# Side-chain swaps in an antibody against an archaeal toxin

The covered surface of our target, an archaeal toxin or one domain of it, joins a nonpolar stretch of strand and helix to a loop of tyrosines and acidic residues. The binder is an antibody Fv, with heavy and light variable domains. Every structure and outcome here is computed, and none is measured.

Target: MITWKNKPLIPDHNRNADGEMVELGLEIYQVIELLETGAEISRRKKGIIEKWCHRGQSIYIVAVEDYEDYWLIRHVGKIRATKDKLKIMRGEHHA

Starting design: VH: QVQLVQSGAEVKKPGASVKLSCKASGYTFTKYFIHWVRQAPGQSLEWLGWIEPKYGIIQYSQKFQDRVTITRDTSARTSYMELSSLRSGDTAVYFCARDEPHRLRGILVYWGKGTLVTVSS VL: DIQMTQSPDSLAVSLGERATINCKSSQSLYSKSFKGNRLAWYQQKPGQPPKVLIYWASNRASGVPDRFSASGSGTDFTLTISSLQAADVAVYYCHQNSLQSQTFGQGTKVEIK

Computed backbone of the complex, before any changes:
């Protein structure tokens, strides 16, 4: 049974997440690994959790929305791991 | 035009397993969940689980999770439900049903005709 | 799991009269995300699979006659058939449809008096 925090995790088939997973070659178990190991990024929108995972020269991004009885995968992405992005992951803001 | 065609009736002995099939047509198989629901003679409906067919995401009923296995073959547009360690209380009609996407997820609009499984000595 | 209890277990109603079926859940079915209750009603005739009548507690499914209506919120829900017809003789089930776990009520058999 594939769950995260005891709720099923479902890609958004109507919007971008399904296509993004195909483009990145990600299966559900890999998305769960990113969610479990990633640094949580602060977001203003309630019910959305965004995780960033540093992997080599890249940061993988996963955003999920809490629908109470399941998680919806809203976004999966990959960006370059620049110094500015890594500072965001670490919560550093003494600039 | 949406159809769910289920496999034929089964007679099994206690302790055996049964694997039922549900072949879908008339829609894009990977966009809709398949649910499995059973009904013992004269009794209410019992939900067994659902499968999201594209990625193979599954949720099982807590009551059945140790004995039920739901799978799919996307090229055959077919879902399977296997129930192990059968007992007489598993005698029932087993339905597959398709839900609807988005806010209608979990609402069972299209149903197969059901498969009777009889478990007897 | 959420328990679903219907009342009555059986109901005999004269043609053209009102039939009322109640359903109670052990927990609230309200979803803040959808601003509605995860409760559906199904009709089942002998030898047939169930047919959905109502979803989100009060919305009629496509093709369901106006004489079927439903209301309720939280834990208490009601299905009403305003003028019973012969075609409405069936067993009716309430259903909570959370994606984590789903439960049907025990059913209410509706007959013509």
């Amino acid at each position: 049974m594939i769950t995260w925090k005891n709720k099923p995790l479902i890609p958004d088939h109507n919007r971008n997440a399904d296509g993004e997973m195909v483009e990145l070659g990600l299966e559900i178990y890999q998305v769960i690994e990113l969610l479990e190991t990633g640094a949580e990024i602060s977001r203003r929108k309630k019910g959305i959790i965004e995780k960033w995972c540093h992997r080599g020269q890249s940061i993988y991004i996963v955003a999920v929305e809490d629908y109470e009885d399941y998680w919806l995968i809203r976004h999966v992405g990959k960006i370059r791991a620049t110094k500015d992005k890594l500072k965001i992951m670490r919560g550093e803001h003494h600039a | 035009q949406v159809q769910l065609v289920q496999s034929g009736a089964e007679v099994k002995k206690p302790g055996a397993s049964v694997k039922l099939s549900c072949k879908a047509s008339g829609y894009t198989f990977t966009k809709y969940f398949i649910h499995w629901v059973r009904q013992a003679p004269g009794q209410s409906l019992e939900w067994l689980g659902w499968i999201e067919p594209k990625y193979g995401i599954i949720q099982y009923s807590q009551k059945f999770q140790d004995r039920v296995t739901i799978t799919r073959d996307t090229s055959a547009r077919t879902s399977y439900m296997e129930l192990s360690s059968l007992r007489s209380g598993d005698t029932a009609v087993y339905f597959c049903a398709r839900d609807e996407p988005h806010r209608l997820r979990g609402i069972l609009v299209y149903w197969g005709k059901g498969t009777l499984v009889t478990v007897s000595s | 799991d959420i328990q679903m209890t219907q009342s009555p277990d059986s109901l005999a109603v004269s043609l053209g009269e009102r039939a009322t079926i109640n359903c109670k859940s052990s927990q609230s079915l309200y979803s803040k995300s959808f601003k509605g209750n995860r409760l559906a009603w199904y009709q089942q005739k002998p030898g047939q699979p169930p047919k959905v009548l109502i979803y989100w507690a009060s919305n009629r499914a496509s093709g369901v006659p106006d004489r079927f209506s439903a209301s309720g919120s939280g834990t208490d829900f009601t299905l009403t058939i305003s003028s019973l017809q012969a075609a409405d003789v069936a067993v009716y089930y309430c259903h909570q449809n959370s994606l984590q776990s789903q439960t049907f009520g025990q059913g209410t058999k509706v007959e013509i008096k």

Numbering runs sequentially along each chain. Binder residues are marked heavy-chain or light-chain, and unmarked residues are the toxin's. Each design is compared with the working design, the best so far, which is initially the starting design.

## Asparagine in place of heavy-chain Tyr55

Problem: This CDR-H2 tyrosine rests against Pro11, Asp18, Met21 and Ile28, and hydrogen-bonds to Asp18. With asparagine, is the binder predicted to become less sticky?

Solution: Yes, far less sticky, and no reliable pose emerges. A small polar side chain probably cannot cover this largely nonpolar patch.

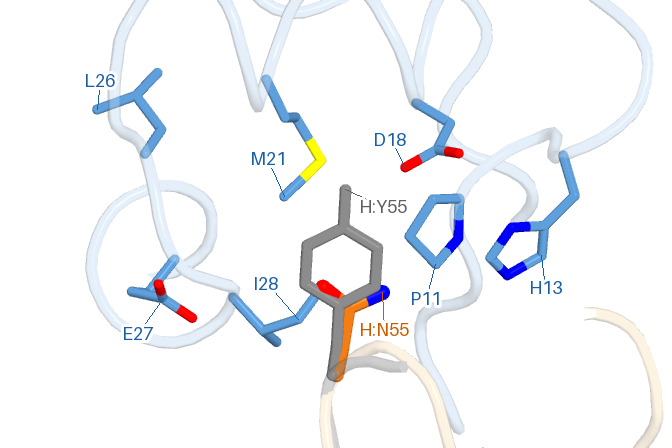
Asparagine (orange) in place of heavy-chain Tyr55 (gray), laid onto the earlier pose, with target residues including Pro11, Asp18, Met21 and Ile28 in blue. Each close-up shows one of several predicted models, with close polar atoms joined by dashes; the discussion ignores those that don't recur across predictions.

## Leucine in place of heavy-chain Phe33

Problem: This CDR-H1 ring leans on Ile10. Might the leucine variant be expected to bind more poorly?

Solution: No; binding should be similar. Leucine only grazes Ile10, and heavy-chain Tyr55 loses its bond to the Asp18 backbone, so neither contact seems essential. We keep phenylalanine.

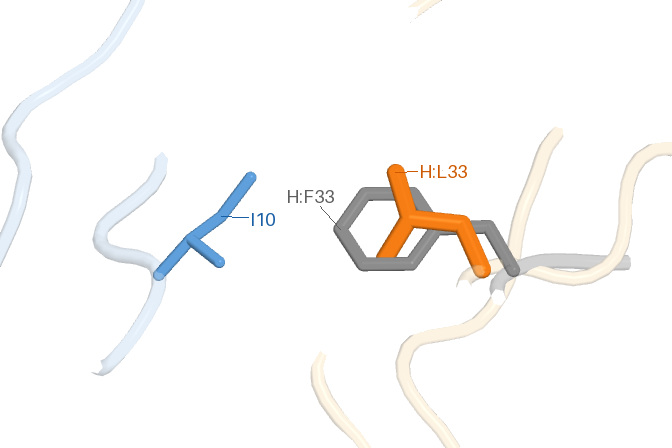
Leucine in place of heavy-chain Phe33, beside Ile10.

## Leucine in place of light-chain Ser33

Problem: This CDR-L1 serine sits against Tyr67. Judge the leucine variant: does predicted binding drop?

Solution: Yes, it drops steeply, leaving the pose uncertain. Leucine may be too bulky so close to the toxin's loop.

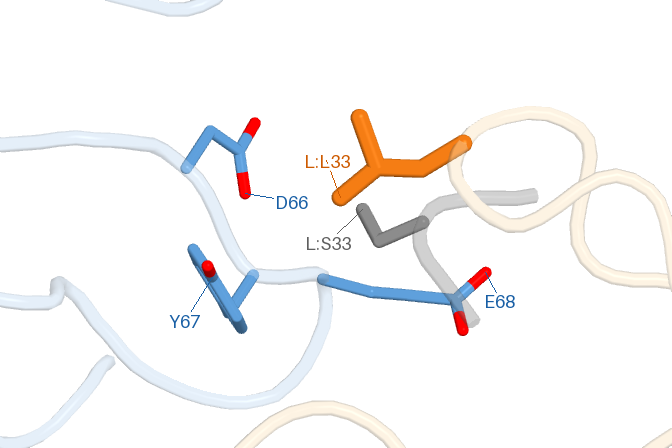
Leucine in place of light-chain Ser33, near Asp66, Tyr67 and Glu68.

## Aspartate in place of light-chain Phe34

Problem: This CDR-L1 ring also lies against Tyr67. What would you expect aspartate to do to binding, if anything?

Solution: Probably weaken it greatly; no dependable pose is found. Aspartate offers Tyr67 little surface and may be repelled by Glu68 and Asp69.

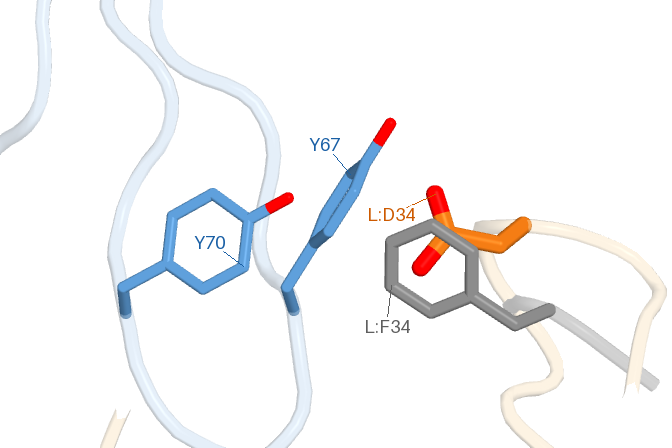
Aspartate in place of light-chain Phe34, near Tyr67 and Tyr70.

## Lysine in place of light-chain Phe34

Problem: Take the same ring against Tyr67. With lysine, is the binder predicted to become less sticky?

Solution: No, about equally sticky. Lysine still contacts Tyr67, perhaps because its long, flexible chain can lie along the ring. Phenylalanine stays.

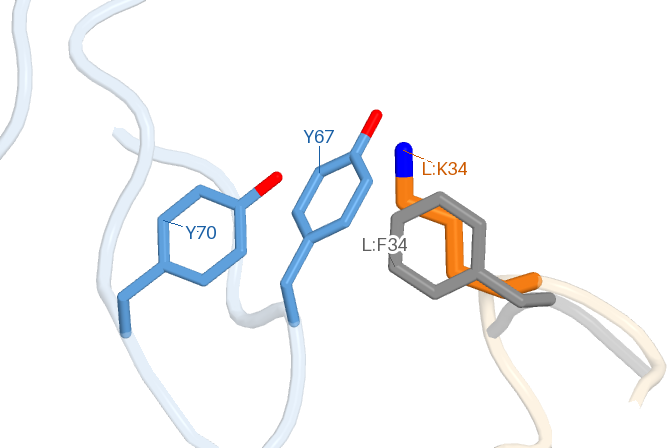
Lysine in place of light-chain Phe34, near Tyr67 and Tyr70.

## Glycine in place of heavy-chain His102, leucine in place of heavy-chain Arg105

Problem: In CDR-H3, the histidine touches Asn14, while the arginine has no lasting toxin contact. Might this pair of swaps be expected to bind more poorly?

Solution: No; it should bind better, and it becomes the working design. Glycine merely brushes Asn14 and Tyr70, leucine settles against Tyr70, and light-chain Ser98 gains a hydrogen bond to Asp69. The new nonpolar contact plausibly helps, though neither swap is tested alone.

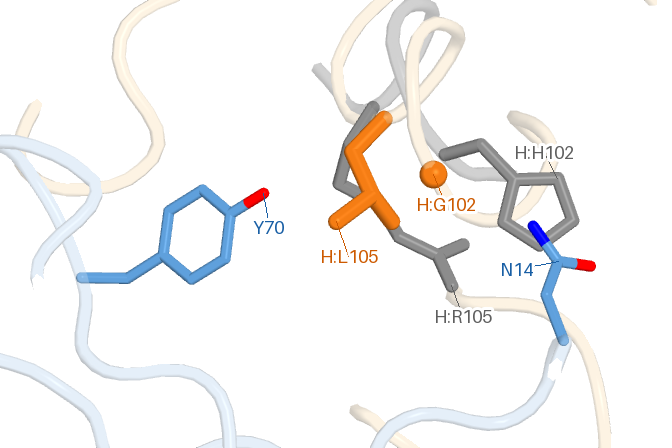
Glycine and leucine in place of heavy-chain His102 and Arg105, with Asn14 and Tyr70.

## Tyrosine in place of heavy-chain Phe33, lysine in place of light-chain Ser98

Problem: The phenylalanine meets Ile10, and the CDR-L3 serine hydrogen-bonds to Asp69. Judge the double swap: does predicted binding drop?

Solution: Yes, sharply, with no trustworthy pose. Both side chains grow, so either might crowd the interface.

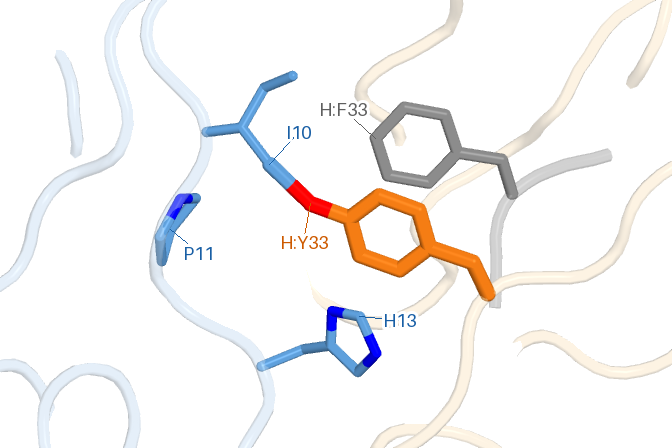
Tyrosine in place of heavy-chain Phe33, near Ile10, Pro11 and His13.

## Arginine in place of light-chain Ser98, proline in place of light-chain Leu99

Problem: The serine bonds to Asp69, as does the leucine's backbone, while the leucine side chain meets Tyr70. What would you expect these swaps to do to binding?

Solution: Probably weaken it severely, and the pose is unresolved. Proline lacks a backbone NH to donate, and arginine may not fit; either could be responsible.

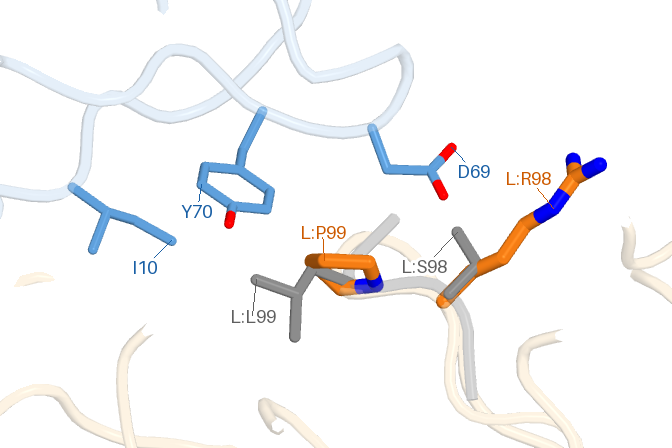
Arginine and proline in place of light-chain Ser98 and Leu99, with Ile10, Asp69 and Tyr70.

## Phenylalanine in place of heavy-chain Tyr55, proline in place of heavy-chain Leu105

Problem: The tyrosine covers Pro11, Met21 and Ile28 and bonds to Asp18; the leucine touches Tyr70. With both swaps, is the binder predicted to become less sticky?

Solution: No, about equally sticky, so neither is adopted. Phenylalanine covers Pro11, Asp18, Met21 and Val22, and proline retains Tyr70. The salt bridge to Asp18 passes from heavy-chain Lys54 to heavy-chain Lys31. The swaps could be neutral or could offset each other.

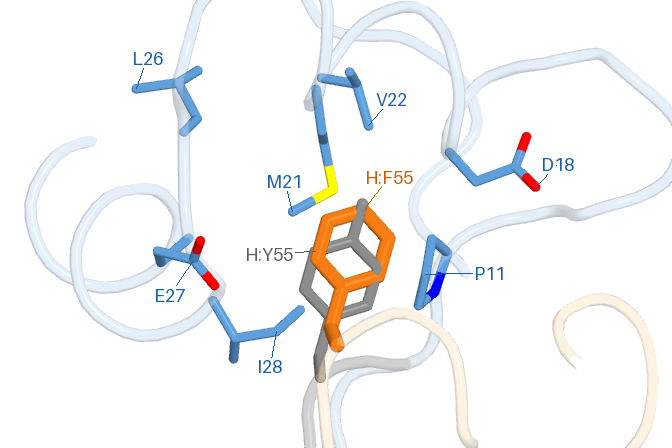
Phenylalanine in place of heavy-chain Tyr55, among Pro11, Asp18, Met21, Val22 and Ile28.

## Asparagine in place of heavy-chain Phe33, valine in place of heavy-chain Ile58

Problem: The ring contacts Ile10, while the CDR-H2 isoleucine just skims Met1. Might this variant be expected to bind more poorly?

Solution: No; binding should be similar, and the working design stands. Asparagine hardly reaches Ile10, and valine skims Ile2. Light-chain Leu99 now meets Ile10, possibly compensating, while CDR-L1 loses hydrogen bonds to Tyr67 and Glu68.

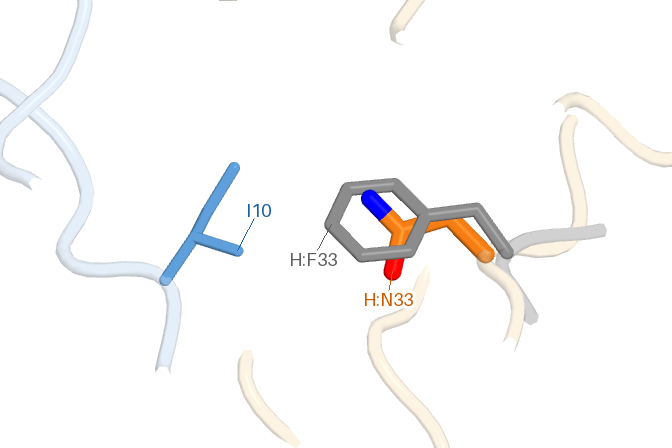
Asparagine in place of heavy-chain Phe33, beside Ile10.

## Isoleucine in place of light-chain Phe34

Problem: We return to the ring against Tyr67. Judge the isoleucine variant: does predicted binding drop?

Solution: Yes, it drops a long way, without a credible pose. Since lysine is tolerated, shape may matter more than greasiness: isoleucine branches next to the backbone and may fit poorly.

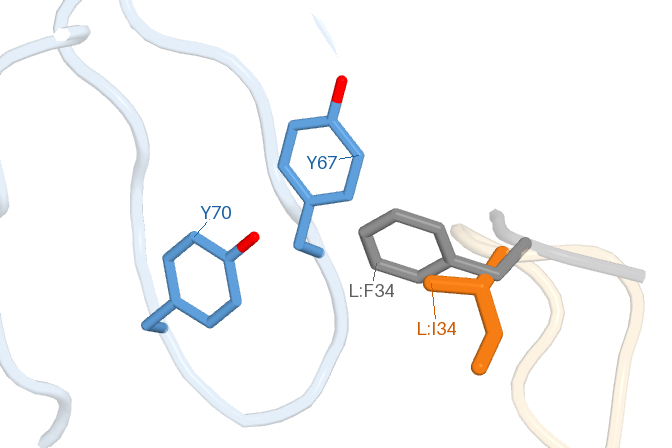
Isoleucine in place of light-chain Phe34, laid onto the earlier pose near Tyr67 and Tyr70.

## Histidine in place of light-chain Phe34, leucine in place of light-chain Gln100

Problem: The ring touches Tyr67, and the CDR-L3 glutamine lies against Asp69. What would you expect these swaps to do to binding?

Solution: Probably strengthen it, and we carry both forward. Each keeps its partner, and heavy-chain Ile57 gains contact with Ile10, although light-chain Ser33 and Ser98 lose hydrogen bonds. The contacts do not clearly explain the gain or assign it to either swap.

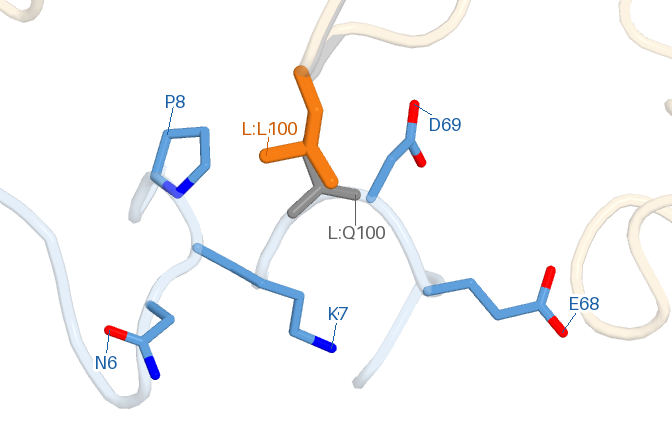
Leucine in place of light-chain Gln100, near Asn6, Lys7, Pro8, Glu68 and Asp69.

## Valine in place of heavy-chain Thr30, tyrosine in place of heavy-chain Phe33

Problem: In CDR-H1, the threonine grazes His13 and the ring meets Ile10. With both swaps, is the binder predicted to become less sticky?

Solution: Yes, much less sticky. Both contacts persist, but heavy-chain Trp50 loses Ile10. Tyrosine here has now accompanied two large losses, suggesting its hydroxyl fits badly, though it is never tested alone.

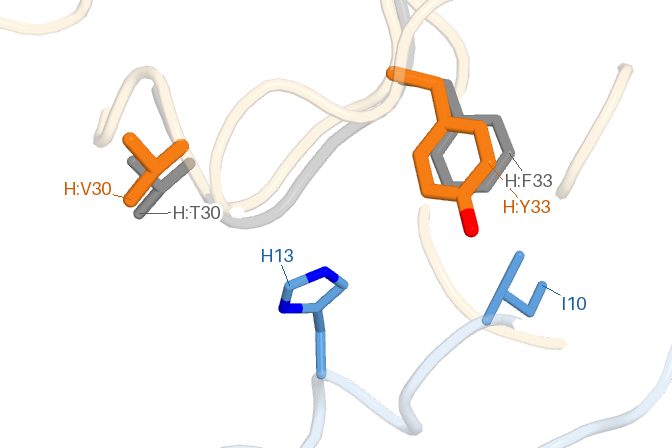
Valine and tyrosine in place of heavy-chain Thr30 and Phe33, with Ile10 and His13.

## Phenylalanine in place of heavy-chain Tyr55

Problem: The tyrosine still covers Pro11, Met21 and Ile28 and bonds to Asp18. Might phenylalanine alone be expected to bind more poorly?

Solution: No; it should bind better, and it joins the working design. The ring contacts all four residues, although the hydrogen bond and heavy-chain Lys54's salt bridge to Asp18 disappear. This patch appears to reward the ring rather than the hydroxyl.

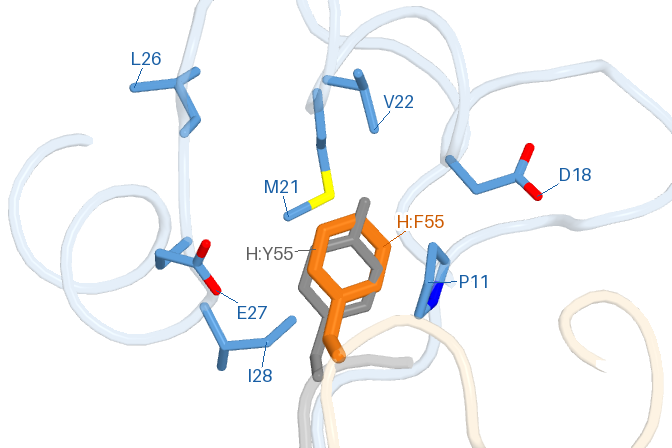
Phenylalanine in place of heavy-chain Tyr55, among Pro11, Asp18, Met21 and Ile28.

## Leucine in place of heavy-chain Phe55, threonine in place of light-chain Ser31

Problem: The ring spans Pro11, Asp18, Met21 and Ile28, and the CDR-L1 serine hydrogen-bonds to Glu68. Judge this variant: does predicted binding drop?

Solution: Yes, it drops. Leucine reaches only Pro11 and Met21, and threonine scarcely touches Glu68. Either loss could matter, and new hydrogen bonds from heavy-chain Lys31 apparently fail to compensate.

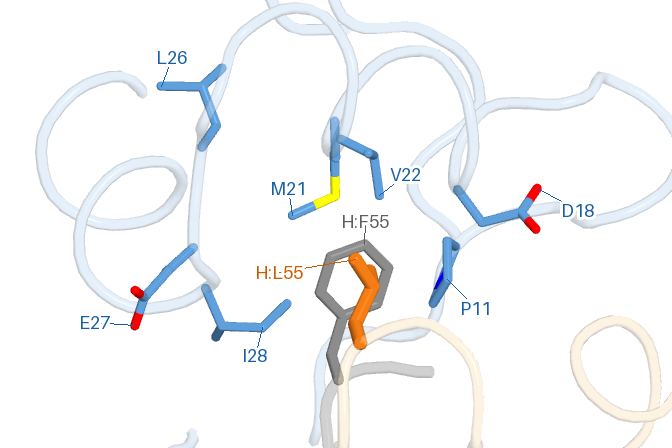
Leucine in place of heavy-chain Phe55, near Pro11, Asp18, Met21 and Ile28.

## Serine in place of heavy-chain Pro101

Problem: This CDR-H3 proline nestles against His13 and Asn14. What would you expect serine to do to binding?

Solution: Probably weaken it greatly. Serine holds no lasting contact, heavy-chain Leu105 loses Tyr70, and heavy-chain Trp50 loses Pro8, despite new hydrogen bonds from CDR-H1. Proline likely both supplies contact and braces its loop.

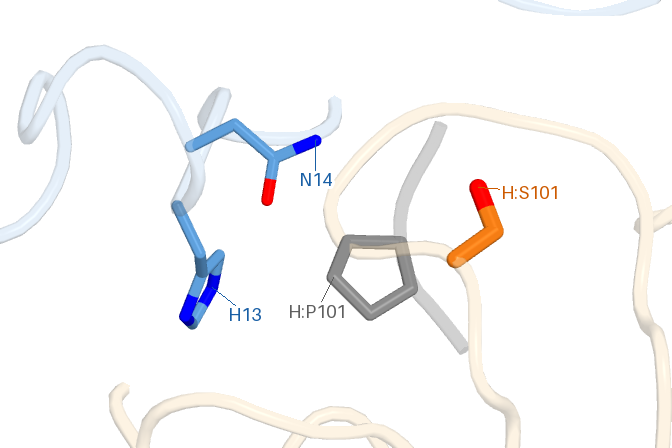
Serine in place of heavy-chain Pro101, near His13 and Asn14.

## Lysine in place of heavy-chain Phe55, lysine in place of light-chain Ser98

Problem: The ring covers the patch around Met21, while the serine now only brushes Asp69. With two lysines, is the binder predicted to become less sticky?

Solution: Yes, far less sticky, with no convincing pose. Nearby acidic residues do not guarantee a welcome for positive charge. Losing the ring or crowding CDR-L3 could each explain this.

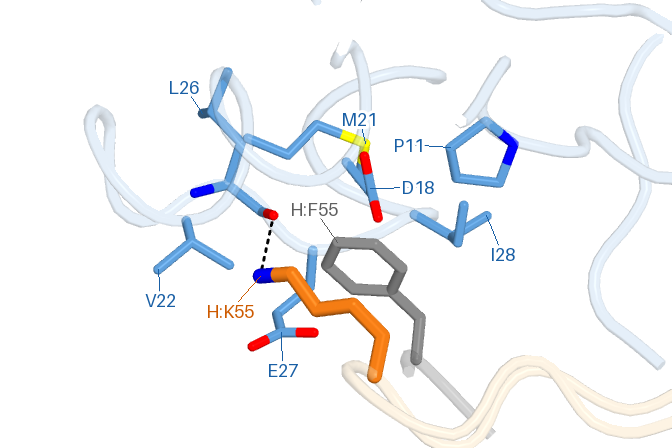
Lysine in place of heavy-chain Phe55, near Pro11, Asp18, Met21 and Ile28.

## What this target wants

The best design carries heavy-chain Phe55, Gly102 and Leu105 with light-chain His34 and Leu100. It is predicted to bind far better than the start, with a confidently modelled interface.

Final design: VH: QVQLVQSGAEVKKPGASVKLSCKASGYTFTKYFIHWVRQAPGQSLEWLGWIEPKFGIIQYSQKFQDRVTITRDTSARTSYMELSSLRSGDTAVYFCARDEPGRLLGILVYWGKGTLVTVSS VL: DIQMTQSPDSLAVSLGERATINCKSSQSLYSKSHKGNRLAWYQQKPGQPPKVLIYWASNRASGVPDRFSASGSGTDFTLTISSLQAADVAVYYCHQNSLLSQTFGQGTKVEIK

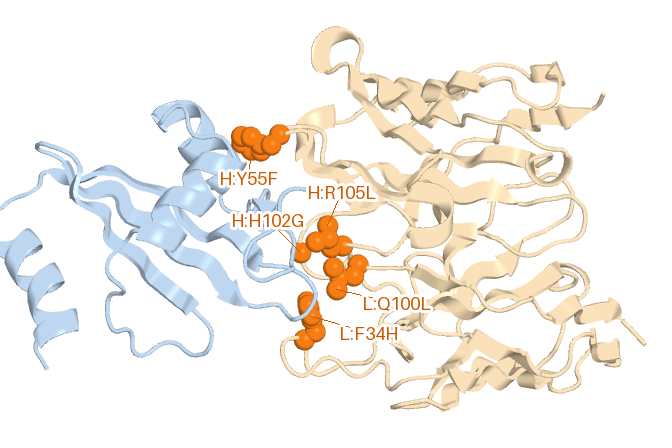
The final complex, with the target pale blue, the binder pale orange and side chains that differ from the start as orange spheres.

On the heavy-chain side, the predictions favor an aromatic ring at position 55, preferably phenylalanine, over Pro11, Asp18, Met21 and Ile28. They favor proline at 101 against His13 and Asn14 and, as a pair, glycine at 102 with leucine at 105 beside Tyr70. Heavy-chain Phe33, Trp50 and Ile57 surround Ile10, though position 33 tolerates smaller residues.

On the light-chain side, they favor small serine at 33 and a ring or flexible lysine at 34 against Tyr67, with histidine there and leucine at 100 the best combination tried. The modelled grip on the acidic loop also uses light-chain Ser31 and Lys32 for Glu68, and light-chain Arg38 and the light-chain Leu99 backbone for Asp69.

The predictions argue against asparagine at heavy-chain 55, serine at heavy-chain 101, leucine at light-chain 33, and aspartate or isoleucine at light-chain 34. On the weaker evidence of paired swaps, they also disfavor tyrosine at heavy-chain 33 and long, positively charged side chains at light-chain 98.